The target is the sulfurtransferase TusA from Succinivibrionaceae.

Target sequence: MSTYQLDARTLRCPEPLMLLKAKMRTIAPGDTVELLSDDPVSARDVPAYCQFIGHILIATPSSEHPHRYVVQKKSS

Starting minibinder: NQESEEESEEALRKIRMLLEMLKHPPGSEVQLILIIIDDLLERITDEQLDEVERMVEEAEGSLSPEVVREVREQIRRVRRARRAQ

Modelled complex:
């Protein structure tokens, strides 16, 4: 199980979600991606993407990690 | 093969619903919906791709030209990738 990091800060819709999607296509089930995004739209888009596609949203931004989303690829 | 059929049928149902949503111009959500459709197209069969293409054609008067063009290009991309294997 591997963890990957994508830094999409300064990018705006649709770029943060497109980077996440591209990475998710290349990783193995059970792997995780840490996406850094300071785009306010990501707060809507990342949860919606995960819900529709079936990925697991482990974390959303908090005071300790203000721009971080953590997404795990679900085994099929 | 039962799980594979269920996954493709579920993906097709989601694509149908998302295309219906694109008929009602929600503004900022169009790009999110197109990104989701692109992923789901990878999960359906070639016969289901033909069905989606027919859905787009039948809805062409209700969808924006840009959406029609993008979904058709997504379908072509999936078909090209499958031929290369």
């Amino acid at each position: 199980m591997s963890t990957y990091q994508l830094d999409a800060r300064t990018l705006r819709c649709p770029e943060p979600l497109m980077l996440l999607k591209a990475k998710m296509r290349t990783i193995a089930p059970g792997d995780t991606v840490e996406l850094l995004s300071d785009d306010p739209v990501s707060a809507r888009d990342v949860p919606a993407y995960c819900q529709f596609i079936g990925h697991i949203l482990i974390a959303t931004p908090s005071s300790e990690h203000p721009h971080r989303y953590v997404v795990q690829k679900k085994s099929s | 093969n039962q799980e594979s059929e269920e996954e493709s049928e579920e993906a097709l149902r989601k694509i149908r619903m998302l295309l219906e949503m694109l008929k009602h111009p929600p503004g900022s959500e169009v790009q999110l919906i197109l990104i989701i459709i692109d992923d789901l197209l990878e999960r359906i069969t070639d016969e289901q791709l033909d069905e989606v293409e027919r859905m787009v054609e039948e809805a062409e008067g209700s969808l924006s030209p840009e959406v029609v063009r993008e979904v058709r290009e997504q379908i072509r991309r999936v078909r090209r990738a499958r031929r290369a294997q």

All structures and binding effects described here were computed with a model, not measured.

The first step, p.Lys14Arg + p.Leu18Val + p.Leu40Lys, was predicted to destabilize the complex. In the starting design, which served as the template, binder Lys14 hydrogen-bonded to the backbone of target Phe52, Leu18 rested against that ring, and Leu40 lay against target Ile53. The mutant could not be placed reliably, but a shorter side chain and a new charge plausibly spoiled these hydrophobic contacts.

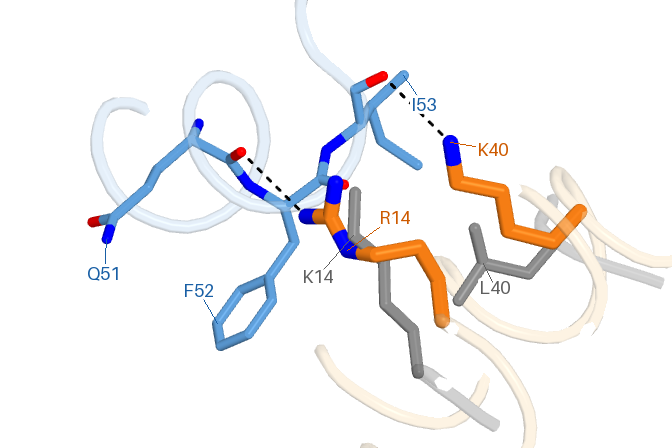
Binder p.Lys14Arg and p.Leu40Lys near target Phe52 and Ile53, with old side chains gray, new ones orange and target residues blue. The close-ups each come from a single predicted structure, whose polar contacts are dashed; the text counts only contacts that most of the models share.

With p.Ile15Val + p.Ser28Gly + p.Gln31Met + p.Asp39Glu, the design was expected to be a much stronger binder, and it became the template. On the binder's second helix, Glu39 kept the hydrogen bond to target Tyr49 and, reaching farther than aspartate, formed a salt bridge with target Lys21. Met31 settled against target Pro14, which glutamine had only grazed. Gly28 gave up serine's hydrogen bond to target Arg44, and position 15 made no lasting contact. The salt bridge and added packing are likely contributors, though neither was tested alone.

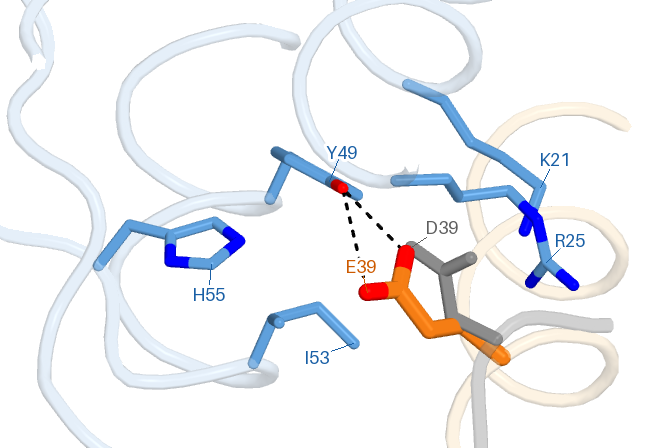
Binder p.Asp39Glu with target Lys21, Tyr49 and Ile53.

Next, p.Glu7Ser + p.Gly28Trp + p.Glu39Trp + p.Arg43Leu was predicted to destabilize the complex severely, leaving no dependable binding geometry. Tryptophan could not reproduce the salt bridge of binder Glu39, and leucine could not replace the hydrogen bond from Arg43 to the backbone of target Ile53. Positions 7 and 28 had made only glancing contacts.

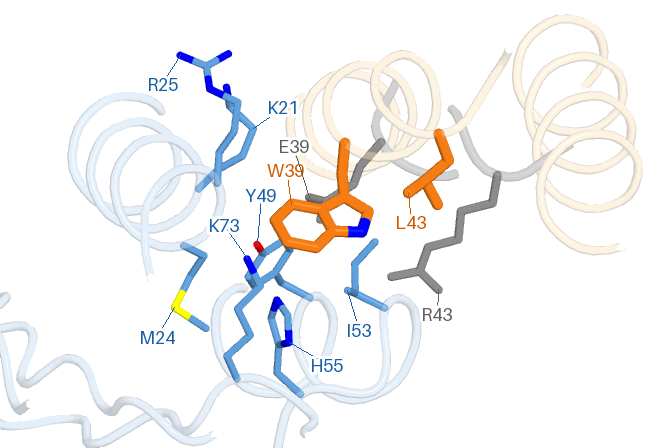
Binder p.Glu39Trp and p.Arg43Leu near target Lys21, Tyr49 and Ile53.

The combination p.Leu18Val + p.Glu29Gln + p.Ile35Met + p.Ile36Met gave what was expected to be a far weaker binder, with an uncertain position on the target. In the template, Ile35 nestled against target Leu17, Met18 and Lys21, and Ile36 against Tyr49 and Phe52. Flexible methionines may have fitted these surfaces less well than compact isoleucines, although the binder's contacts with Phe52 through Leu18 and Arg44 through Glu29 were also at stake.

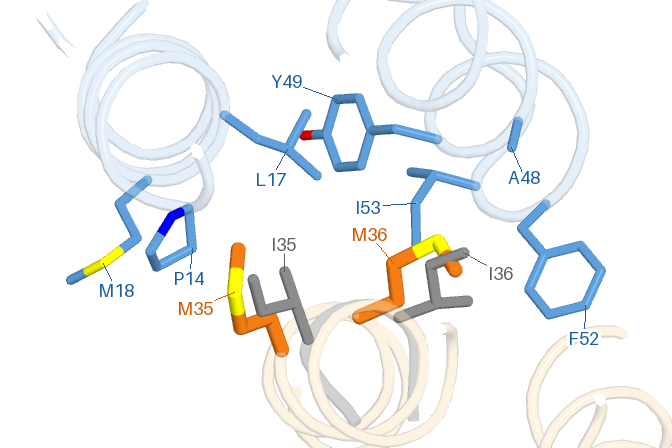
Binder p.Ile35Met and p.Ile36Met near target Leu17, Met18, Tyr49 and Phe52.

For p.Glu7Lys + p.Lys14His + p.Leu32Ile + p.Ile36Thr, the model predicted sharp destabilization and found no convincing arrangement. Threonine put a polar group where binder Ile36 had met two aromatic rings, a likely cost. The step also reshaped binder residue 32, which lay against target Asp45, and replaced the lysine bonded to target Phe52.

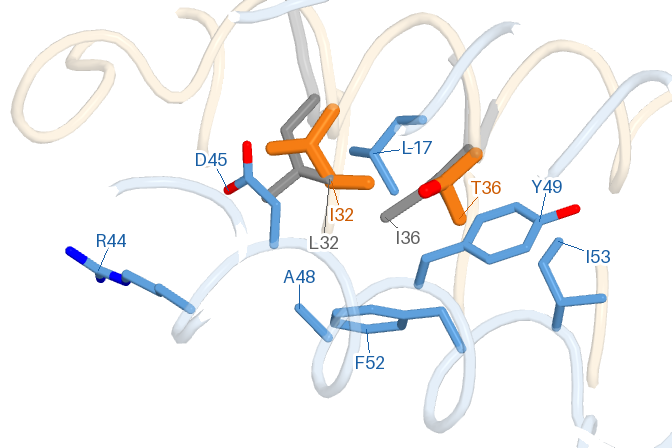
Binder p.Ile36Thr and p.Leu32Ile near target Asp45, Tyr49 and Phe52.

The variant p.Ile36Val + p.Glu39Gln + p.Arg43Leu was expected to be a much weaker binder. Its docking was unresolved, but the chemistry suggests several losses: valine offered less surface to target Tyr49 and Phe52, glutamine lacked the charge to pair with target Lys21, and leucine could not hydrogen-bond to the target backbone as arginine had.

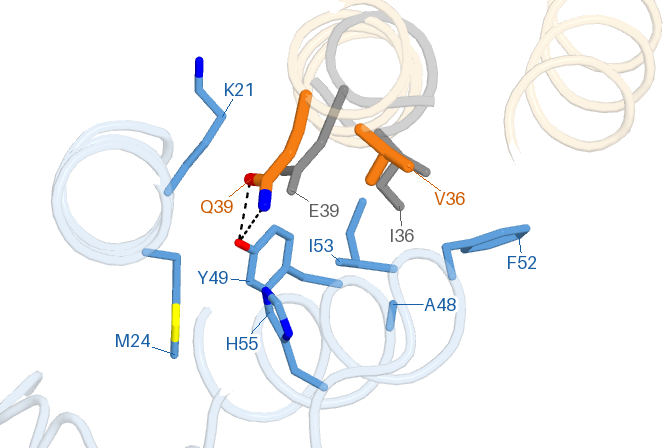
Binder p.Glu39Gln and p.Ile36Val near target Lys21, Tyr49 and Phe52.

In the seventh step, p.Ile36Leu + p.Glu39Ser + p.Leu40Ala was predicted to destabilize the complex greatly. Binder Glu39 and Leu40 had both covered target Ile53, so shortening them probably exposed it while removing the salt bridge. With no trustworthy structure, the fit of leucine at position 36 remained unknown.

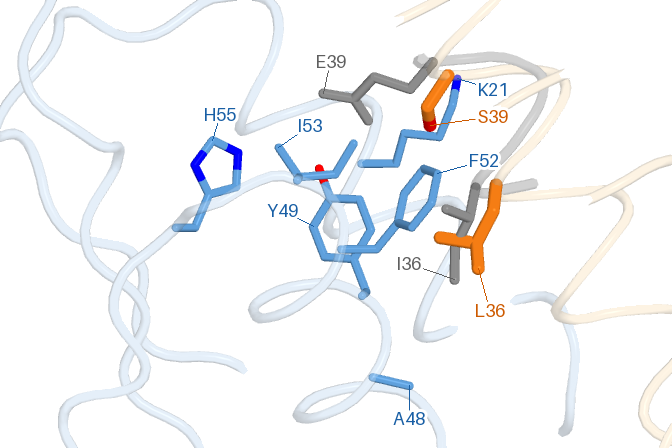
Binder p.Glu39Ser and p.Ile36Leu near target Lys21, Tyr49 and Phe52.

Introducing p.Gly28Gln + p.Glu39Trp + p.Leu40Ile + p.Arg43Ile was expected to make a far weaker binder, and the model could not settle on a complex. All three binder residues touching target Ile53 changed together. Extra hydrophobic bulk apparently did not make up for the polar bonds of Glu39 and Arg43.

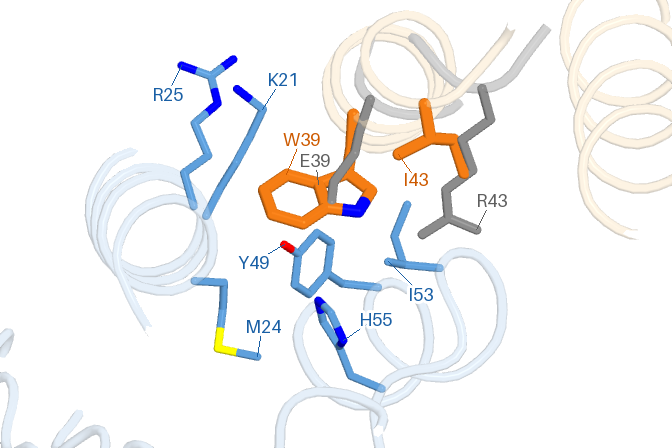
Binder p.Glu39Trp and p.Arg43Ile near target Lys21, Tyr49 and Ile53.

On its own, p.Glu29Gln was predicted to leave the complex about as stable as before, and it was not kept. Binder Gln29 leaned against target Arg44 just as glutamate had, suggesting that this contact depended little on charge. It also pointed to the other mutations as the trouble in the fourth step.

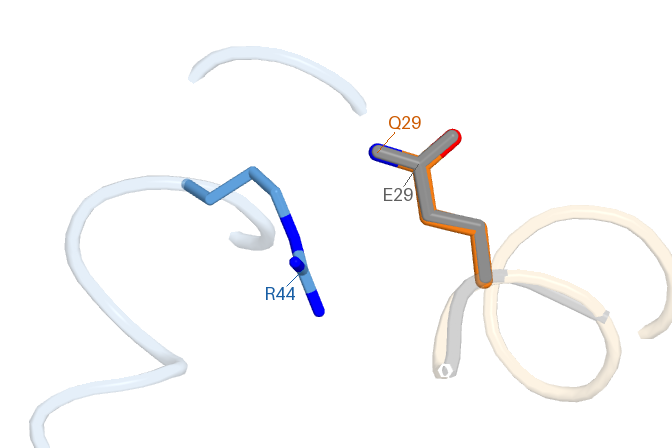
Binder p.Glu29Gln beside target Arg44.

The set p.Glu29Arg + p.Leu32Trp + p.Glu39His was predicted to destabilize the complex heavily. No credible binding mode emerged. Binder Arg29 may have repelled target Arg44, tryptophan may have crowded the space leucine filled beside target Asp45, and histidine removed the negative charge facing target Lys21.

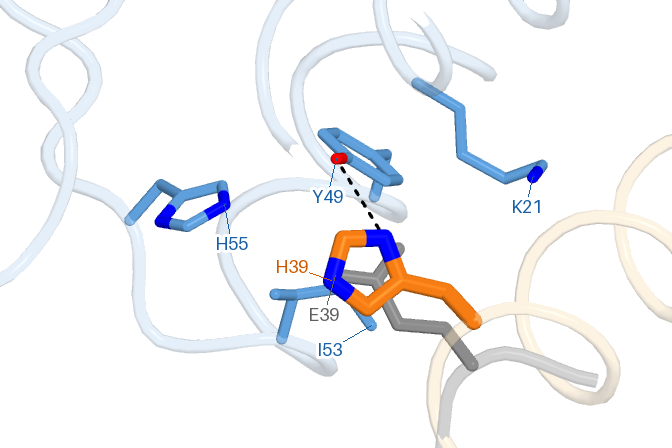
Binder p.Glu39His near target Lys21, Tyr49 and Ile53.

The single mutation p.Lys14Asn was predicted to stabilize the complex and entered the template. Asn14, on the binder's first helix, touched target Phe52 and hydrogen-bonded to its backbone, as lysine had. The contacts therefore did not explain the gain, though a short amide might make that bond while giving up less freedom of movement.

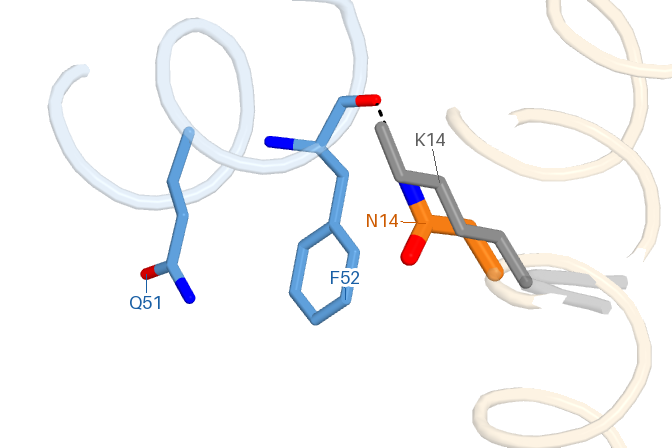
Binder p.Lys14Asn beside target Gln51 and Phe52.

A much weaker binder was expected from p.Leu32Val + p.Ile36Phe + p.Asp38Gln + p.Arg43Phe, whose placement was unreliable. Valine shortened the binder's reach toward target Arg44 and Asp45, while Phe36 may have been too large beside target Tyr49 and Phe52. The step also removed Asp38's salt bridge to target Lys21 and Arg43's hydrogen bond to the target backbone.

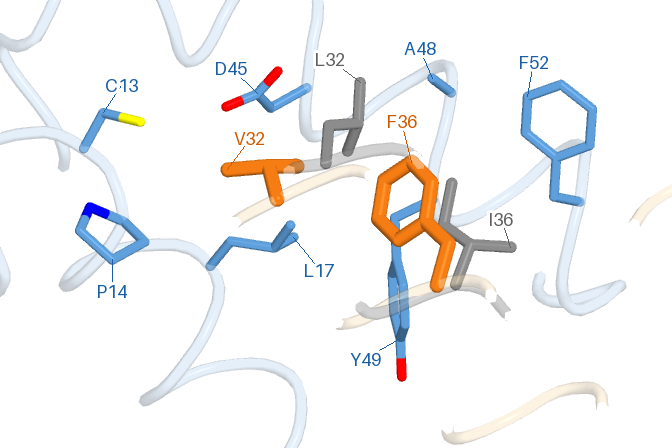
Binder p.Ile36Phe and p.Leu32Val near target Asp45, Tyr49 and Phe52.

With p.Ser8Arg + p.Leu63Val, predicted stability was essentially unchanged, and the template stayed as it was. Neither binder position, one in the first helix and one in a loop, held a persistent contact with the target before or after.

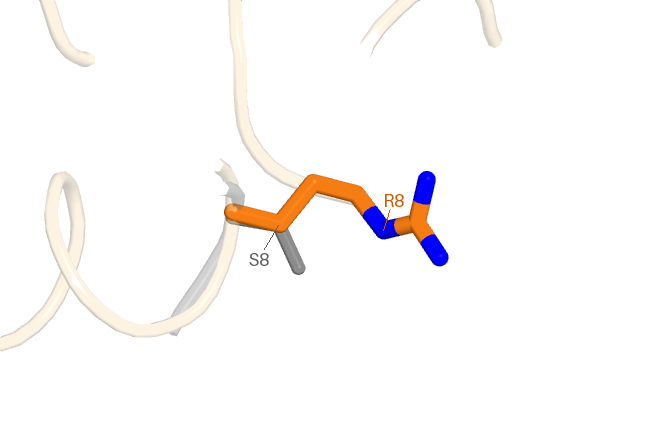
Binder p.Ser8Arg, with no target residue close enough to draw.

The pair p.Met21Lys + p.Arg43Met was expected to give a stronger binder, and both mutations were carried forward. Binder Arg43 had hydrogen-bonded to target Ile53, but it also held a positive charge near target Lys74. Met43 gave up that bond and lay against Lys74 instead, while binder Glu7 gained a hydrogen bond to target Ser76. Binder position 21 made no regular contact, so relief of repulsion is a plausible but unisolated explanation. Leucine, isoleucine and phenylalanine had also removed the charge at 43, but only alongside other interface mutations that could have masked a benefit.

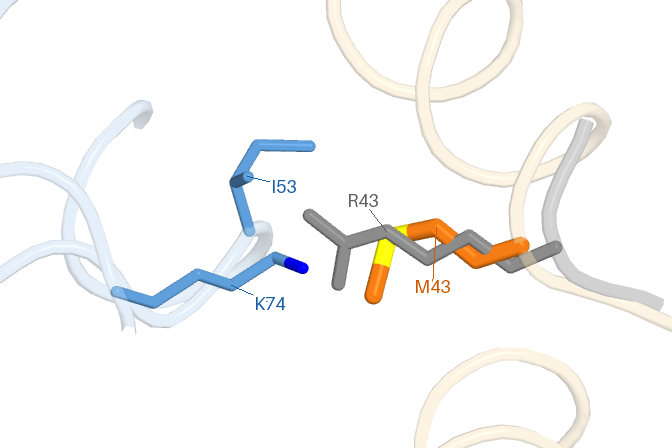
Binder p.Arg43Met near target Ile53 and Lys74.

Then p.Met17Ile + p.Val78Gln + p.Arg79Glu was predicted to stabilize the complex, giving a new template. The contacts offered no clear reason. Binder Ile17 only brushed target Phe52, where methionine had packed, and Asp38 lost its salt bridge to target Lys21. Positions 78 and 79, in the binder's fourth helix, stayed out of the interface, so any contribution from them was presumably indirect.

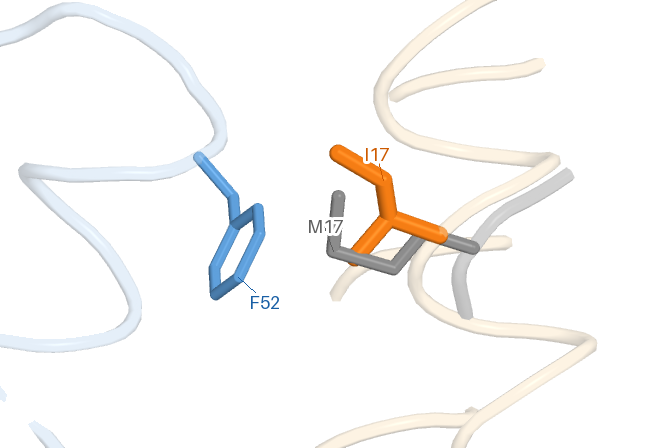
Binder p.Met17Ile beside target Phe52.

The mutations p.Leu18Gln + p.Leu32Ile + p.Glu39Gln were expected to produce a far weaker binder, and no well-defined complex was found. Glutamine replaced the binder's hydrophobic Leu18 against target Phe52, and isoleucine altered the shape presented to target Arg44 and Asp45. With Asp38 already disengaged, neutralizing Glu39 removed the remaining salt bridge to target Lys21.

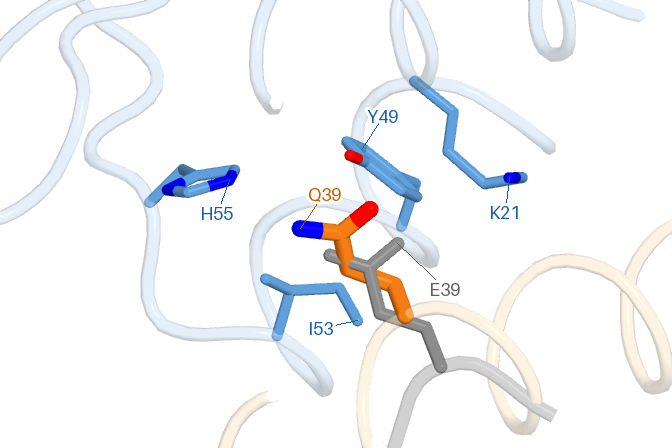
Binder p.Glu39Gln near target Lys21, Tyr49 and Ile53.

For p.Ile17Leu + p.Leu18Ala + p.Glu29Ala, the prediction was a large destabilization of the complex. Binder Leu17 remained marginal, while Ala18 and Ala29 scarcely reached target Phe52 and Arg44. The binder also lost the Glu7 salt bridge to target Lys74, the Leu32 contact with Arg44 and the Ile36 contact with Ala48. In exchange, binder Lys21 met Phe52, the Gly27 backbone bonded to Arg44, and Asp38 regained target Lys21. These gains apparently could not offset the lost contacts.

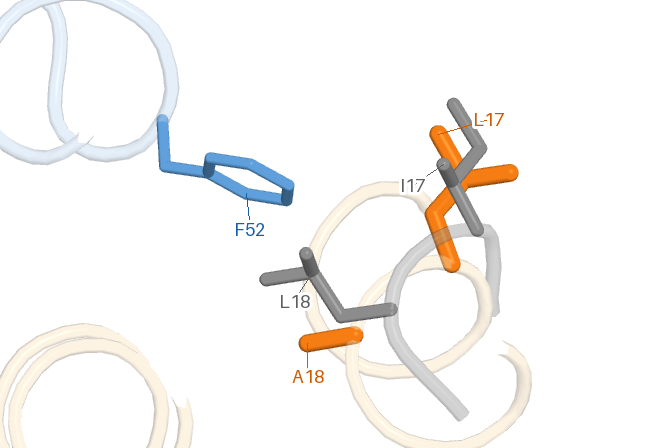
Binder p.Leu18Ala and p.Ile17Leu beside target Phe52.

The best design was the template from step fifteen, expected to be a much stronger binder than the start, with a confidently modelled interface. It carried p.Lys14Asn + p.Ile15Val + p.Met17Ile + p.Met21Lys + p.Ser28Gly + p.Gln31Met + p.Asp39Glu + p.Arg43Met + p.Val78Gln + p.Arg79Glu.

Final sequence: NQESEEESEEALRNVRILLEKLKHPPGGEVMLILIIIDELLEMITDEQLDEVERMVEEAEGSLSPEVVREVREQIRRQERARRAQ

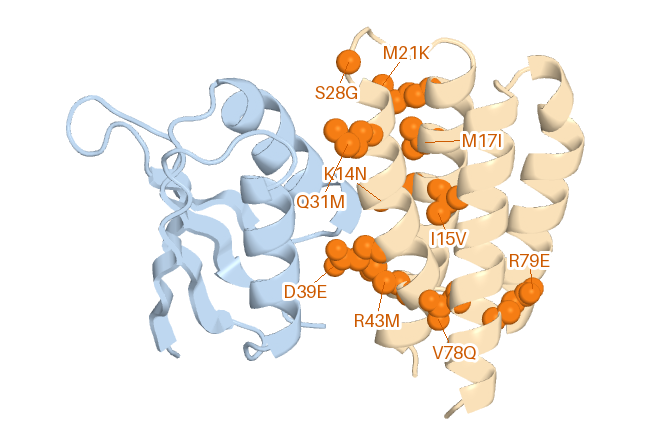
The final complex, with the target pale blue, the binder pale orange and side chains that differ from the start as orange spheres.

For this target, the predictions favored a closely fitted hydrophobic strip on the binder: Leu18 against target Phe52, Met31 against Pro14, Leu32 against Arg44 and Asp45, Ile35 against Leu17, Met18 and Lys21, Ile36 against Ala48, Tyr49 and Phe52, and Leu40 against Ile53. Around it, they favored binder glutamates facing the target's positive charges, with Glu39 bridging to Lys21 and bonding to Tyr49, Glu42 meeting Arg25, and Glu7 meeting Lys74. Asparagine suited binder position 14, at the backbone of target Phe52, and neutral methionine suited 43, beside target Lys74. At target Arg44, binder Gly28 supplied a backbone hydrogen bond, and either glutamate or glutamine served at 29.

The predictions argued against shrinking binder Leu18, reshaping Leu32 or Ile36, removing the charge of Glu39, or adding bulky aromatics along the second helix. Those warnings came from combined mutations, so each is less certain than the pattern as a whole.